# Designing a nanobody against an SRPBCC domain-containing protein

Target, an SRPBCC domain-containing protein from a Betaproteobacteria bacterium: MILARVFDAPRELMWKLWTEREHIGKWWGPKGFTLPGCEMDFRPGGTYRFVMRGPDGLDNPFHGVYREIVRNERIVFTAILDELPGHELLTTVTFADEGGKTKLTVRQTTPPGEAGRGQNQGWSETLARLADLAAEETKHGRRK

Starting nanobody: EVQLVESGGGLVQAGGSLRLSCVASGINLFINALAWYRQPPGNERDWVATILMAKTRYADSVKGRFTVSRDNAKNTLYLQMNSLEPEDTATYYCWDFLNKIWGQGTLVTVSS

Backbone model:
């Protein structure tokens, strides 16, 4: 799966929203999801563990490794759902400057079957939440 | 504009099978948490099964007998009920956790 979106925010802000623990929990996941668990060692070879809580109130833990980090340009990381330990996803996120805006591209391994059918819609909703947060942070920054 | 409409209920003998349908509109069946609940006569609604993404969960009382599934092309959630017992008699409801919407219900009666 590949999904791209242009955000009306500079790359540096978008990078901050993707890489700082205090921000990730505000936007990560499709509509109705929350992130009650968020531990990350954000460095090449560092590990992370997230817990996504669905609208049904049930927790979905997953973990992975940051394989590549190029500041303000690219993050490559793995994901393994704790309930499916033999099934690894690879995600590449790129941040491209477009005249003071950011073109953000998500490339992710597509799971087989029904899990793969919702992947694009799930990321589309997630990026919409990120856009809302970016707009709010831009307003806050302009006030300062 | 979110609506859930159940169907497929009826009278069945113990040991029999039924398949319930819940037709949804205005929601994405894969990324919304949907559930089946049932309300036995004179009792509260009890959770039966949930489906979210590729994950299904069942109440202990129905494990191995009931299967929840969906058809995204028809925007329909199903409950396949096998090996029915008189205690499975209830009105069955479809529930959307995100929008907090119930369907109208479909009555299942299991006779001895």

The target site combines hydrophobic side chains (Phe33, Met52, Leu58, Leu81, Leu84), acidic ones (Asp56, Glu83), a loop proline (Pro55) and a largely helical stretch from Glu114 to Glu125. All structures and binding outcomes here are predictions, with no laboratory measurements behind them.

Each trial mutates the incumbent, the best design so far. Residues belong to the nanobody unless marked as the target's, and numbering is sequential along each chain, without an antibody scheme.

## Trial 1

Problem: Phe30 in CDR1 rests on target Glu114, Ala115 and Gly118, and Met53 in CDR2 meets target Phe33. What does Phe30Trp/Met53Trp do?

Solution: It outperforms the starting design in silico and becomes the incumbent. Trp30 keeps the same partners, while Trp53 adds target Met52 and Asn60. The larger rings may bury more surface, though their contributions cannot be separated.

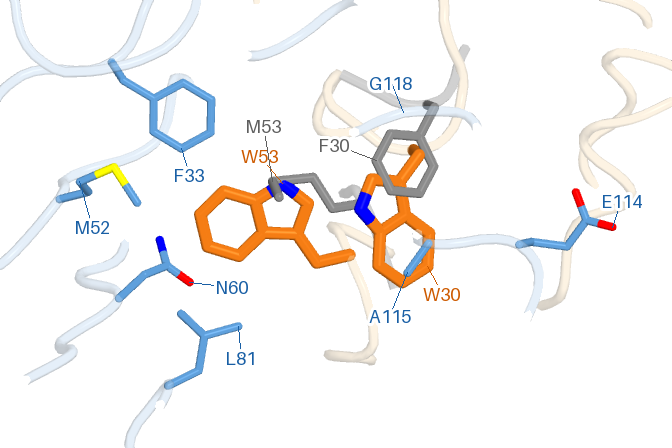
Phe30Trp/Met53Trp near target Phe33, Met52 and Glu114, with old side chains gray, new ones orange and target residues blue. In every panel, a dashed line is a polar contact in that particular model; some don't hold up in repeat predictions, and the text doesn't count them.

## Trial 2

Problem: Arg57 in CDR2 touches target Leu58, and Leu98 in CDR3 touches target Lys31 and Pro55. How does Arg57Lys/Leu98Gln fare?

Solution: It roughly matches the incumbent in silico and is set aside. Lys57 still meets target Leu58, and Gln98 keeps target Pro55 but loses Lys31. Both replacements seem long enough to preserve the useful packing.

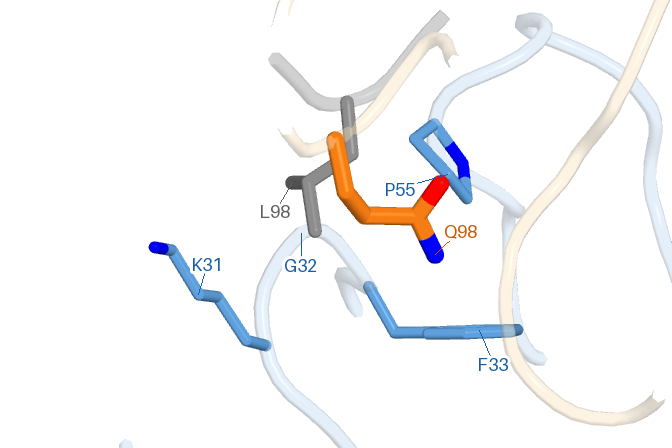
Leu98Gln beside target Lys31 and Pro55.

## Trial 3

Problem: Trp53 lies against target Phe33, Met52 and Asn60, and Phe97 in CDR3 against target Pro55 and Asp56. What follows from the aromatic exchanges Trp53Tyr/Phe97Trp?

Solution: The variant severely underperforms in silico. No reliable binding arrangement emerges, so contacts cannot explain the loss.

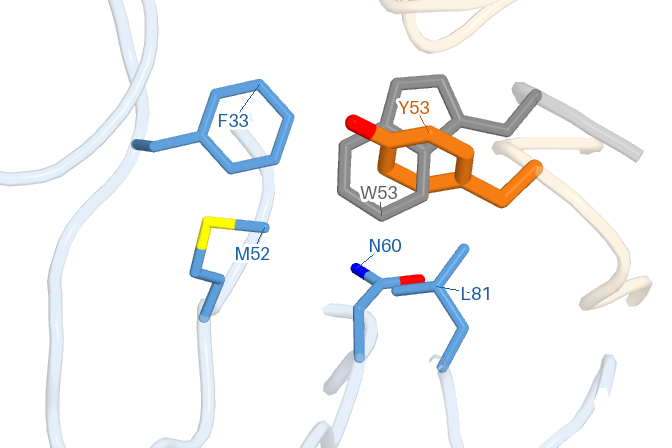
Trp53Tyr among target Phe33, Met52, Asn60 and Leu81.

## Trial 4

Problem: Phe97 and Leu98 share target Pro55, and Leu98 also reaches target Lys31. How does Phe97Met/Leu98Glu compare?

Solution: It underperforms by a wide margin in silico, and its placement is uncertain. Losing the ring may matter, as may bringing a negative charge near target Asp56.

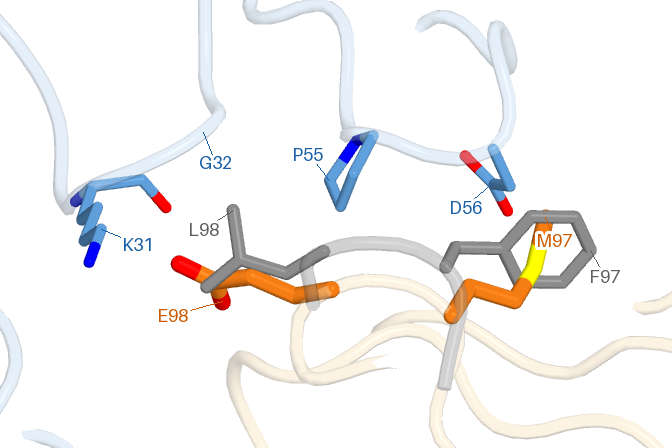
Phe97Met/Leu98Glu with target Lys31, Pro55 and Asp56.

## Trial 5

Problem: Ala54 in CDR2 only grazes target Leu84, while Phe97 covers target Pro55 and Asp56. What comes of enlarging both with Ala54Gln/Phe97Trp?

Solution: In silico, the pair underperforms the incumbent. Gln54 still just brushes target Leu84, and Trp97 keeps the old ring's partners. The added bulk apparently buys no useful packing.

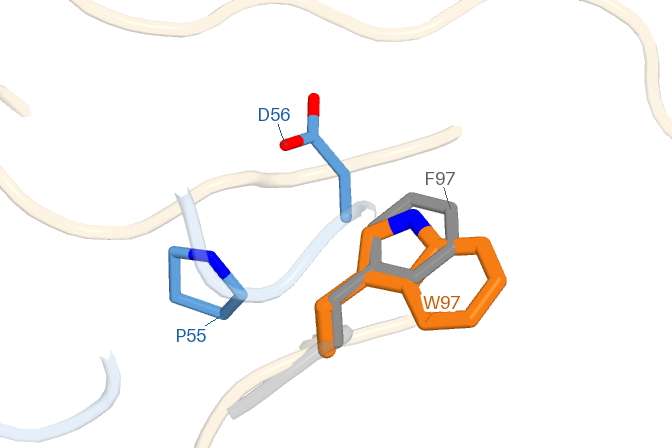
Phe97Trp beside target Pro55 and Asp56.

## Trial 6

Problem: Arg57 leans on target Leu58, and Phe97 on target Pro55 and Asp56. What is the effect of Arg57Ile/Phe97Asn?

Solution: This design underperforms heavily in silico and yields no dependable complex. A small amide is plausibly a poor substitute for a ring against proline, although Ile57 may contribute.

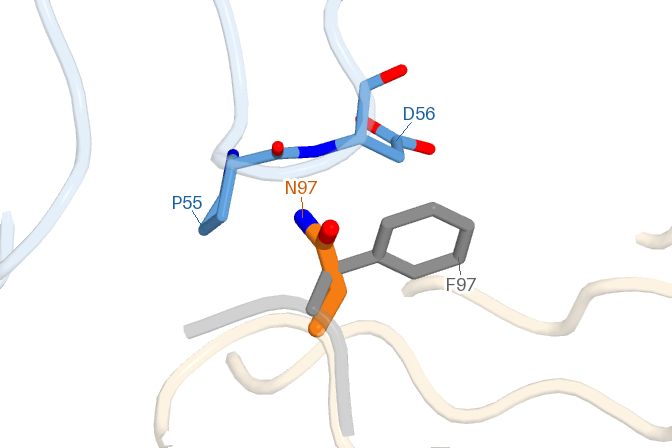
Phe97Asn, laid onto the earlier design's pose, near target Pro55 and Asp56.

## Trial 7

Problem: Leu52 in CDR2 contacts target Phe33, and Phe97 contacts target Pro55 and Asp56. Where does Leu52Ile/Phe97Ala land?

Solution: It greatly underperforms in silico, with no trustworthy pose to inspect. Alanine removes the ring and isoleucine moves a branch toward the backbone, and either could loosen the fit.

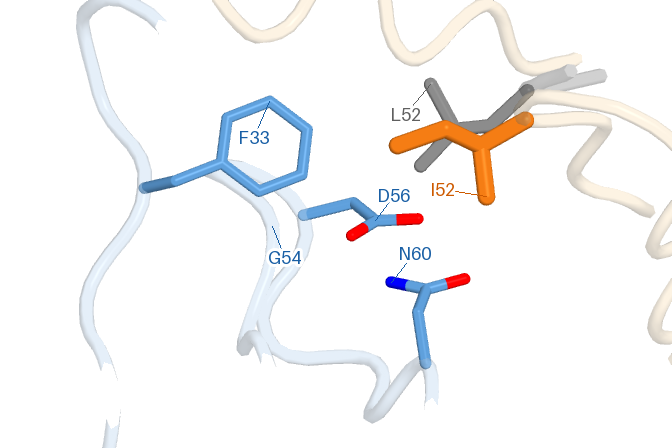
Leu52Ile near target Phe33, Asp56 and Asn60.

## Trial 8

Problem: Leu52 sits against target Phe33, and Leu98 against target Lys31 and Pro55. What happens with Leu52Asp/Leu98Ala?

Solution: The design underperforms sharply in silico and cannot be placed reliably. Both mutations remove hydrophobic surface, and Asp52 might also repel target Asp56.

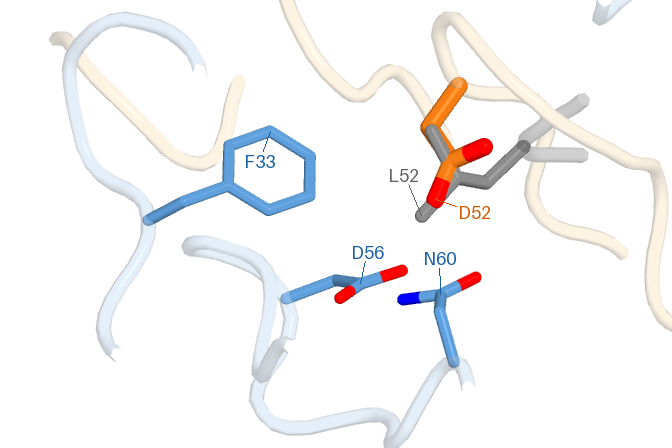
Leu52Asp near target Phe33, Asp56 and Asn60.

## Trial 9

Problem: Ala54 hardly reaches target Leu84, and Leu98 touches target Lys31 and Pro55. How does Ala54Phe/Leu98Gln fare?

Solution: It outperforms by a wide margin in silico, and both mutations enter the incumbent. Phe54 nestles against target Leu81, Glu83, Leu84, Glu114 and Ala115, while Gln98 keeps target Pro55. Trp53 trades target Phe33 and Met52 for Leu81 and a hydrogen bond to the target's Ala115 backbone. Since the pair containing Leu98Gln was neutral in trial 2, the likelier cause is the new ring filling an underused, partly hydrophobic patch.

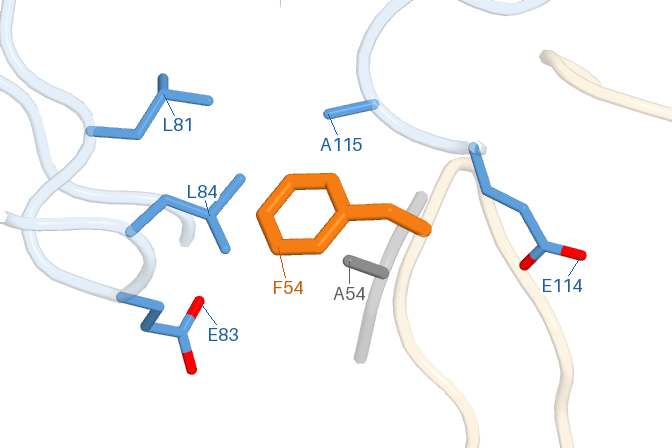
Ala54Phe among target Leu81, Glu83, Leu84 and Ala115.

## Trial 10

Problem: In CDR1, Trp30 touches target Glu114 and Arg117, and Ile31 lies along target Gly118, Gln121, Gly122 and Glu125. What does Trp30Glu/Ile31Thr do?

Solution: In silico it underperforms severely. Glu30 shifts to target Gln121, Thr31 hydrogen-bonds to target Glu125, and Leu52 loses target Phe33. New polar contacts seem not to repay the lost packing.

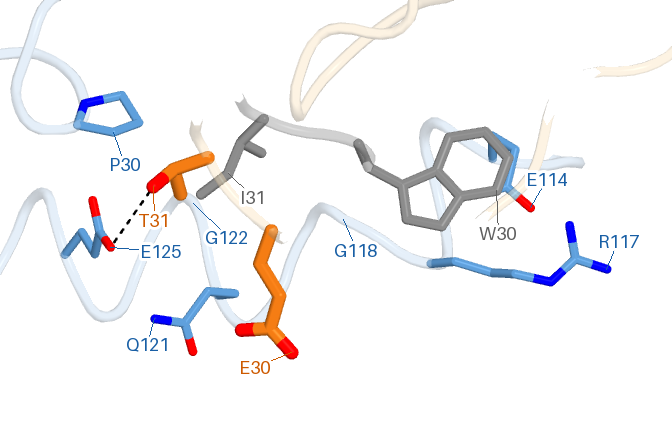
Trp30Glu/Ile31Thr with target Glu114, Arg117, Gln121 and Glu125.

## Trial 11

Problem: Phe54 occupies the patch around target Leu81 and Leu84, and Arg57 touches target Leu58. How does Phe54Val/Arg57Lys compare?

Solution: The variant greatly underperforms in silico. Lys57 keeps its partner, but Val54 only skims target Glu83 and Leu84, and Trp53 loses its hydrogen bond. Valine is probably too short to fill the patch.

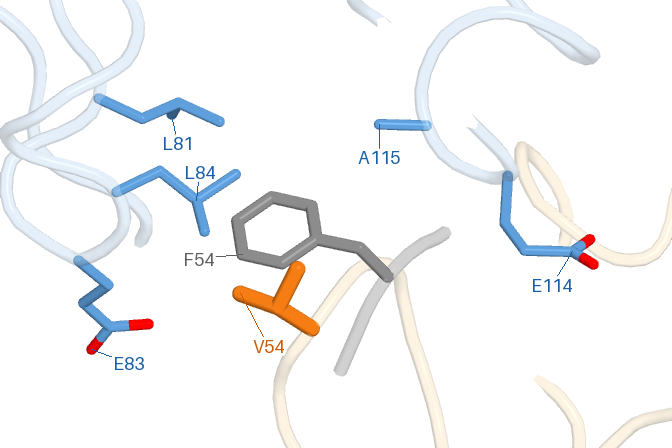
Phe54Val among target Leu81, Glu83 and Leu84.

## Trial 12

Problem: Trp30 meets target Glu114 and Arg117, while Trp53 touches target Leu81 and hydrogen-bonds to target Ala115. What follows from Trp30Phe/Trp53Phe?

Solution: The smaller rings underperform in silico. Phe30 contacts target Glu114 and Ala115, both of which Phe54 loses, and Phe53 lies against target Phe33, Met52 and Asn60. Phenylalanine lacks tryptophan's ring NH, so the missing hydrogen bond may be part of the cost.

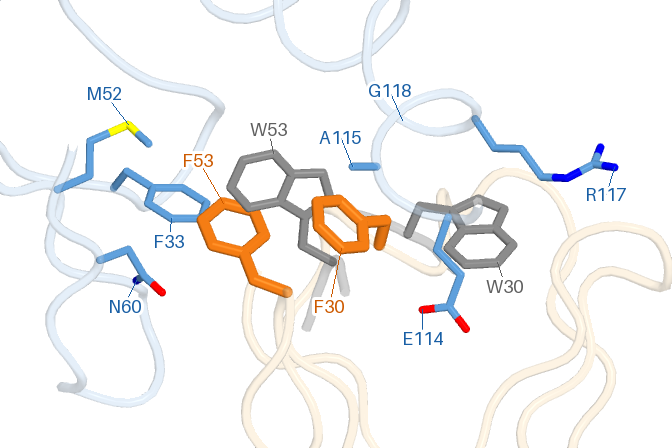
Trp30Phe/Trp53Phe near target Phe33, Met52, Ala115 and Arg117.

## Trial 13

Problem: Trp30 rests on target Glu114 and Arg117, and Gln98 on target Pro55. Where does Trp30His/Gln98Arg land?

Solution: It underperforms heavily in silico. Arg98 gains a salt bridge to target Glu125 and a hydrogen bond to the target's Lys31 backbone. However, His30 merely brushes target Gln121 and Leu52 leaves target Phe33, losses that may outweigh those gains.

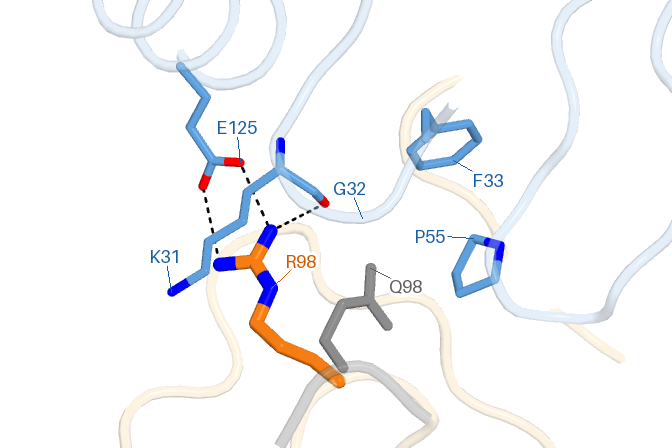
Gln98Arg with target Lys31, Pro55 and Glu125.

## Trial 14

Problem: Ile31 covers target Gly118 and Gly122. Lys55 in CDR2 forms a salt bridge with target Glu83 and hydrogen-bonds to the target's Asn60 and Asp59 backbone. What happens with Ile31Thr/Lys55Arg?

Solution: The pair underperforms sharply in silico. Arg55 preserves those bonds, while Thr31 leaves the glycines and hydrogen-bonds to target Glu125. Trp53 loses target Ala115. As in trial 10, the helix may prefer a nonpolar partner, though neither trial isolates Ile31Thr.

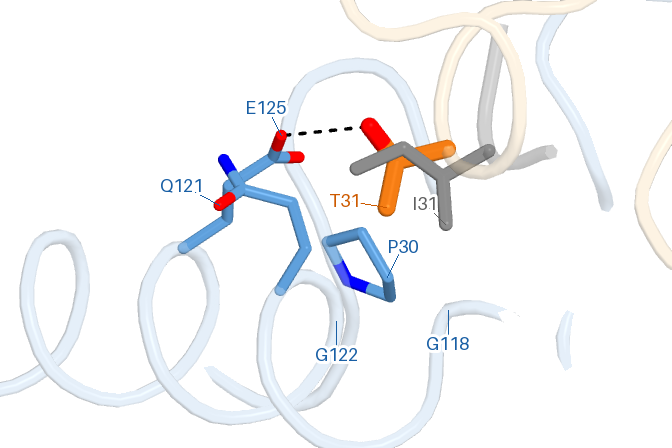
Ile31Thr beside target Gly118, Gln121, Gly122 and Glu125.

## Trial 15

Problem: Ala33 in CDR1 touches target Asp56, and Phe97 touches target Pro55 and Asp56. What is the effect of Ala33Ser/Phe97Leu?

Solution: In silico the design greatly underperforms, and its binding geometry is unresolved. Hydrophobicity without a flat ring may be insufficient at position 97, but the serine could also be responsible.

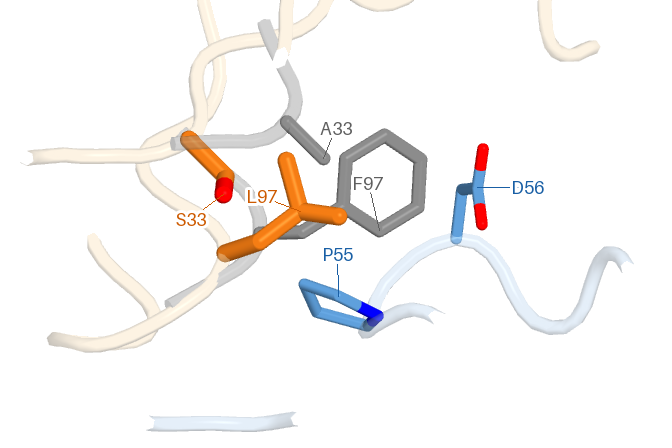
Ala33Ser/Phe97Leu near target Pro55 and Asp56.

## Trial 16

Problem: Trp30 contacts target Glu114 and Arg117, and Gln98 contacts target Pro55. How does Trp30Thr/Gln98Tyr fare?

Solution: It underperforms by a large margin in silico. Thr30 meets target Arg117 and Gly118, Tyr98 moves to target Lys31 and Gly32, and Ile31 loses target Gly122. Reduced coverage of the helix is one possible cause.

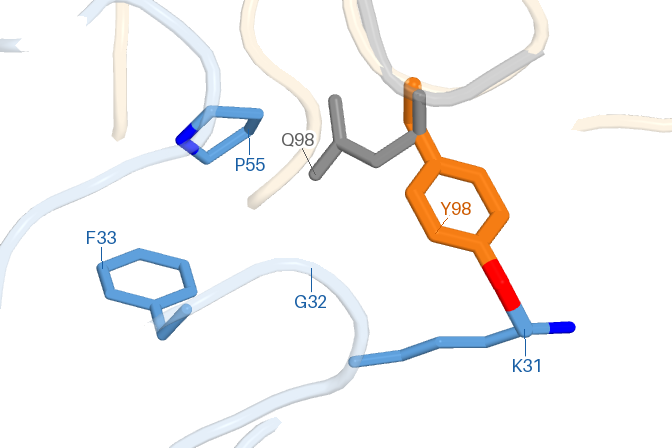
Gln98Tyr beside target Lys31, Gly32 and Pro55.

## Trial 17

Problem: Phe54 fills the patch around target Leu81, and Lys55 bonds to target Asp59, Asn60 and Glu83. What does Phe54Asn/Lys55Ile do?

Solution: This variant severely underperforms in silico. Asn54 retains only target Leu84, and Ile55 touches target Glu83 and Leu84 without polar bonds. Losing either the ring or the charged amine could account for the decline.

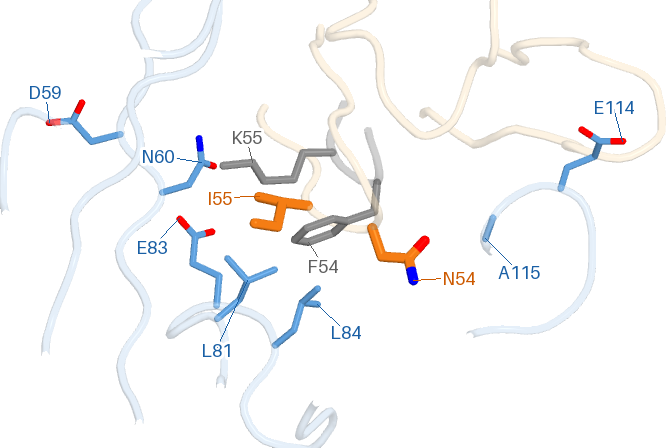
Phe54Asn/Lys55Ile with target Asp59, Asn60, Glu83 and Leu84.

## Trial 18

Problem: Phe54 contacts target Leu81, Glu83, Leu84, Glu114 and Ala115, and Arg57 contacts target Leu58. How does Phe54Tyr/Arg57Lys compare?

Solution: It outperforms in silico and becomes the incumbent. Tyr54 keeps only target Glu83 and Leu84 but adds a hydrogen bond to that glutamate, while Lys57 stays on target Leu58. Given the neutral pair containing Arg57Lys in trial 2, a ring that also donates a hydrogen bond is the likelier explanation.

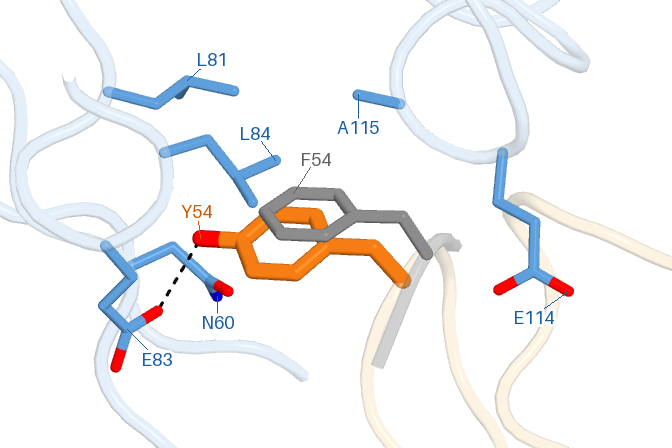
Phe54Tyr among target Leu81, Glu83 and Leu84.

## The final design

The best design overall carries Phe30Trp/Met53Trp/Ala54Tyr/Arg57Lys/Leu98Gln. It far outperforms the start in silico, and its interface is predicted with confidence.

Final sequence: EVQLVESGGGLVQAGGSLRLSCVASGINLWINALAWYRQPPGNERDWVATILWYKTKYADSVKGRFTVSRDNAKNTLYLQMNSLEPEDTATYYCWDFQNKIWGQGTLVTVSS

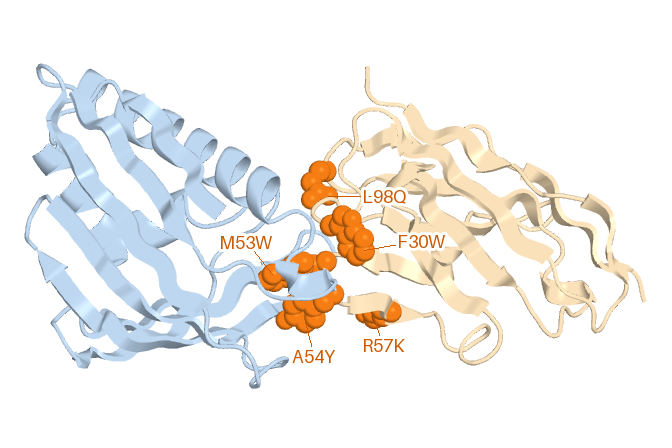
The final complex, with the target pale blue, the nanobody pale orange and side chains that differ from the start as orange spheres.

## What this target wants from a binder

In CDR2, the predictions favor an aromatic residue at position 54, especially tyrosine, against target Glu83 and Leu84. Beside it, they favor Trp53, which hydrogen-bonds to the target's Ala115 backbone, and Lys55, which pairs with target Glu83. Leu52 supplies a hydrophobic partner for target Phe33, and position 57 appears to accept lysine or arginine.

In CDR1, they favor a large ring at position 30 and nonpolar Ile31 over the target's helical glycines. In CDR3, they favor Phe97 against target Pro55, with glutamine or leucine at 98.

Designs fare poorly in silico with smaller polar residues at 30, threonine at 31, valine or asparagine at 54, or any tested replacement of Leu52 or Phe97. Because mutations come in pairs, these individual preferences remain inferences. Overall, the predictions favor adding polar bonds while keeping the aromatic and hydrophobic side chains that carry the interface.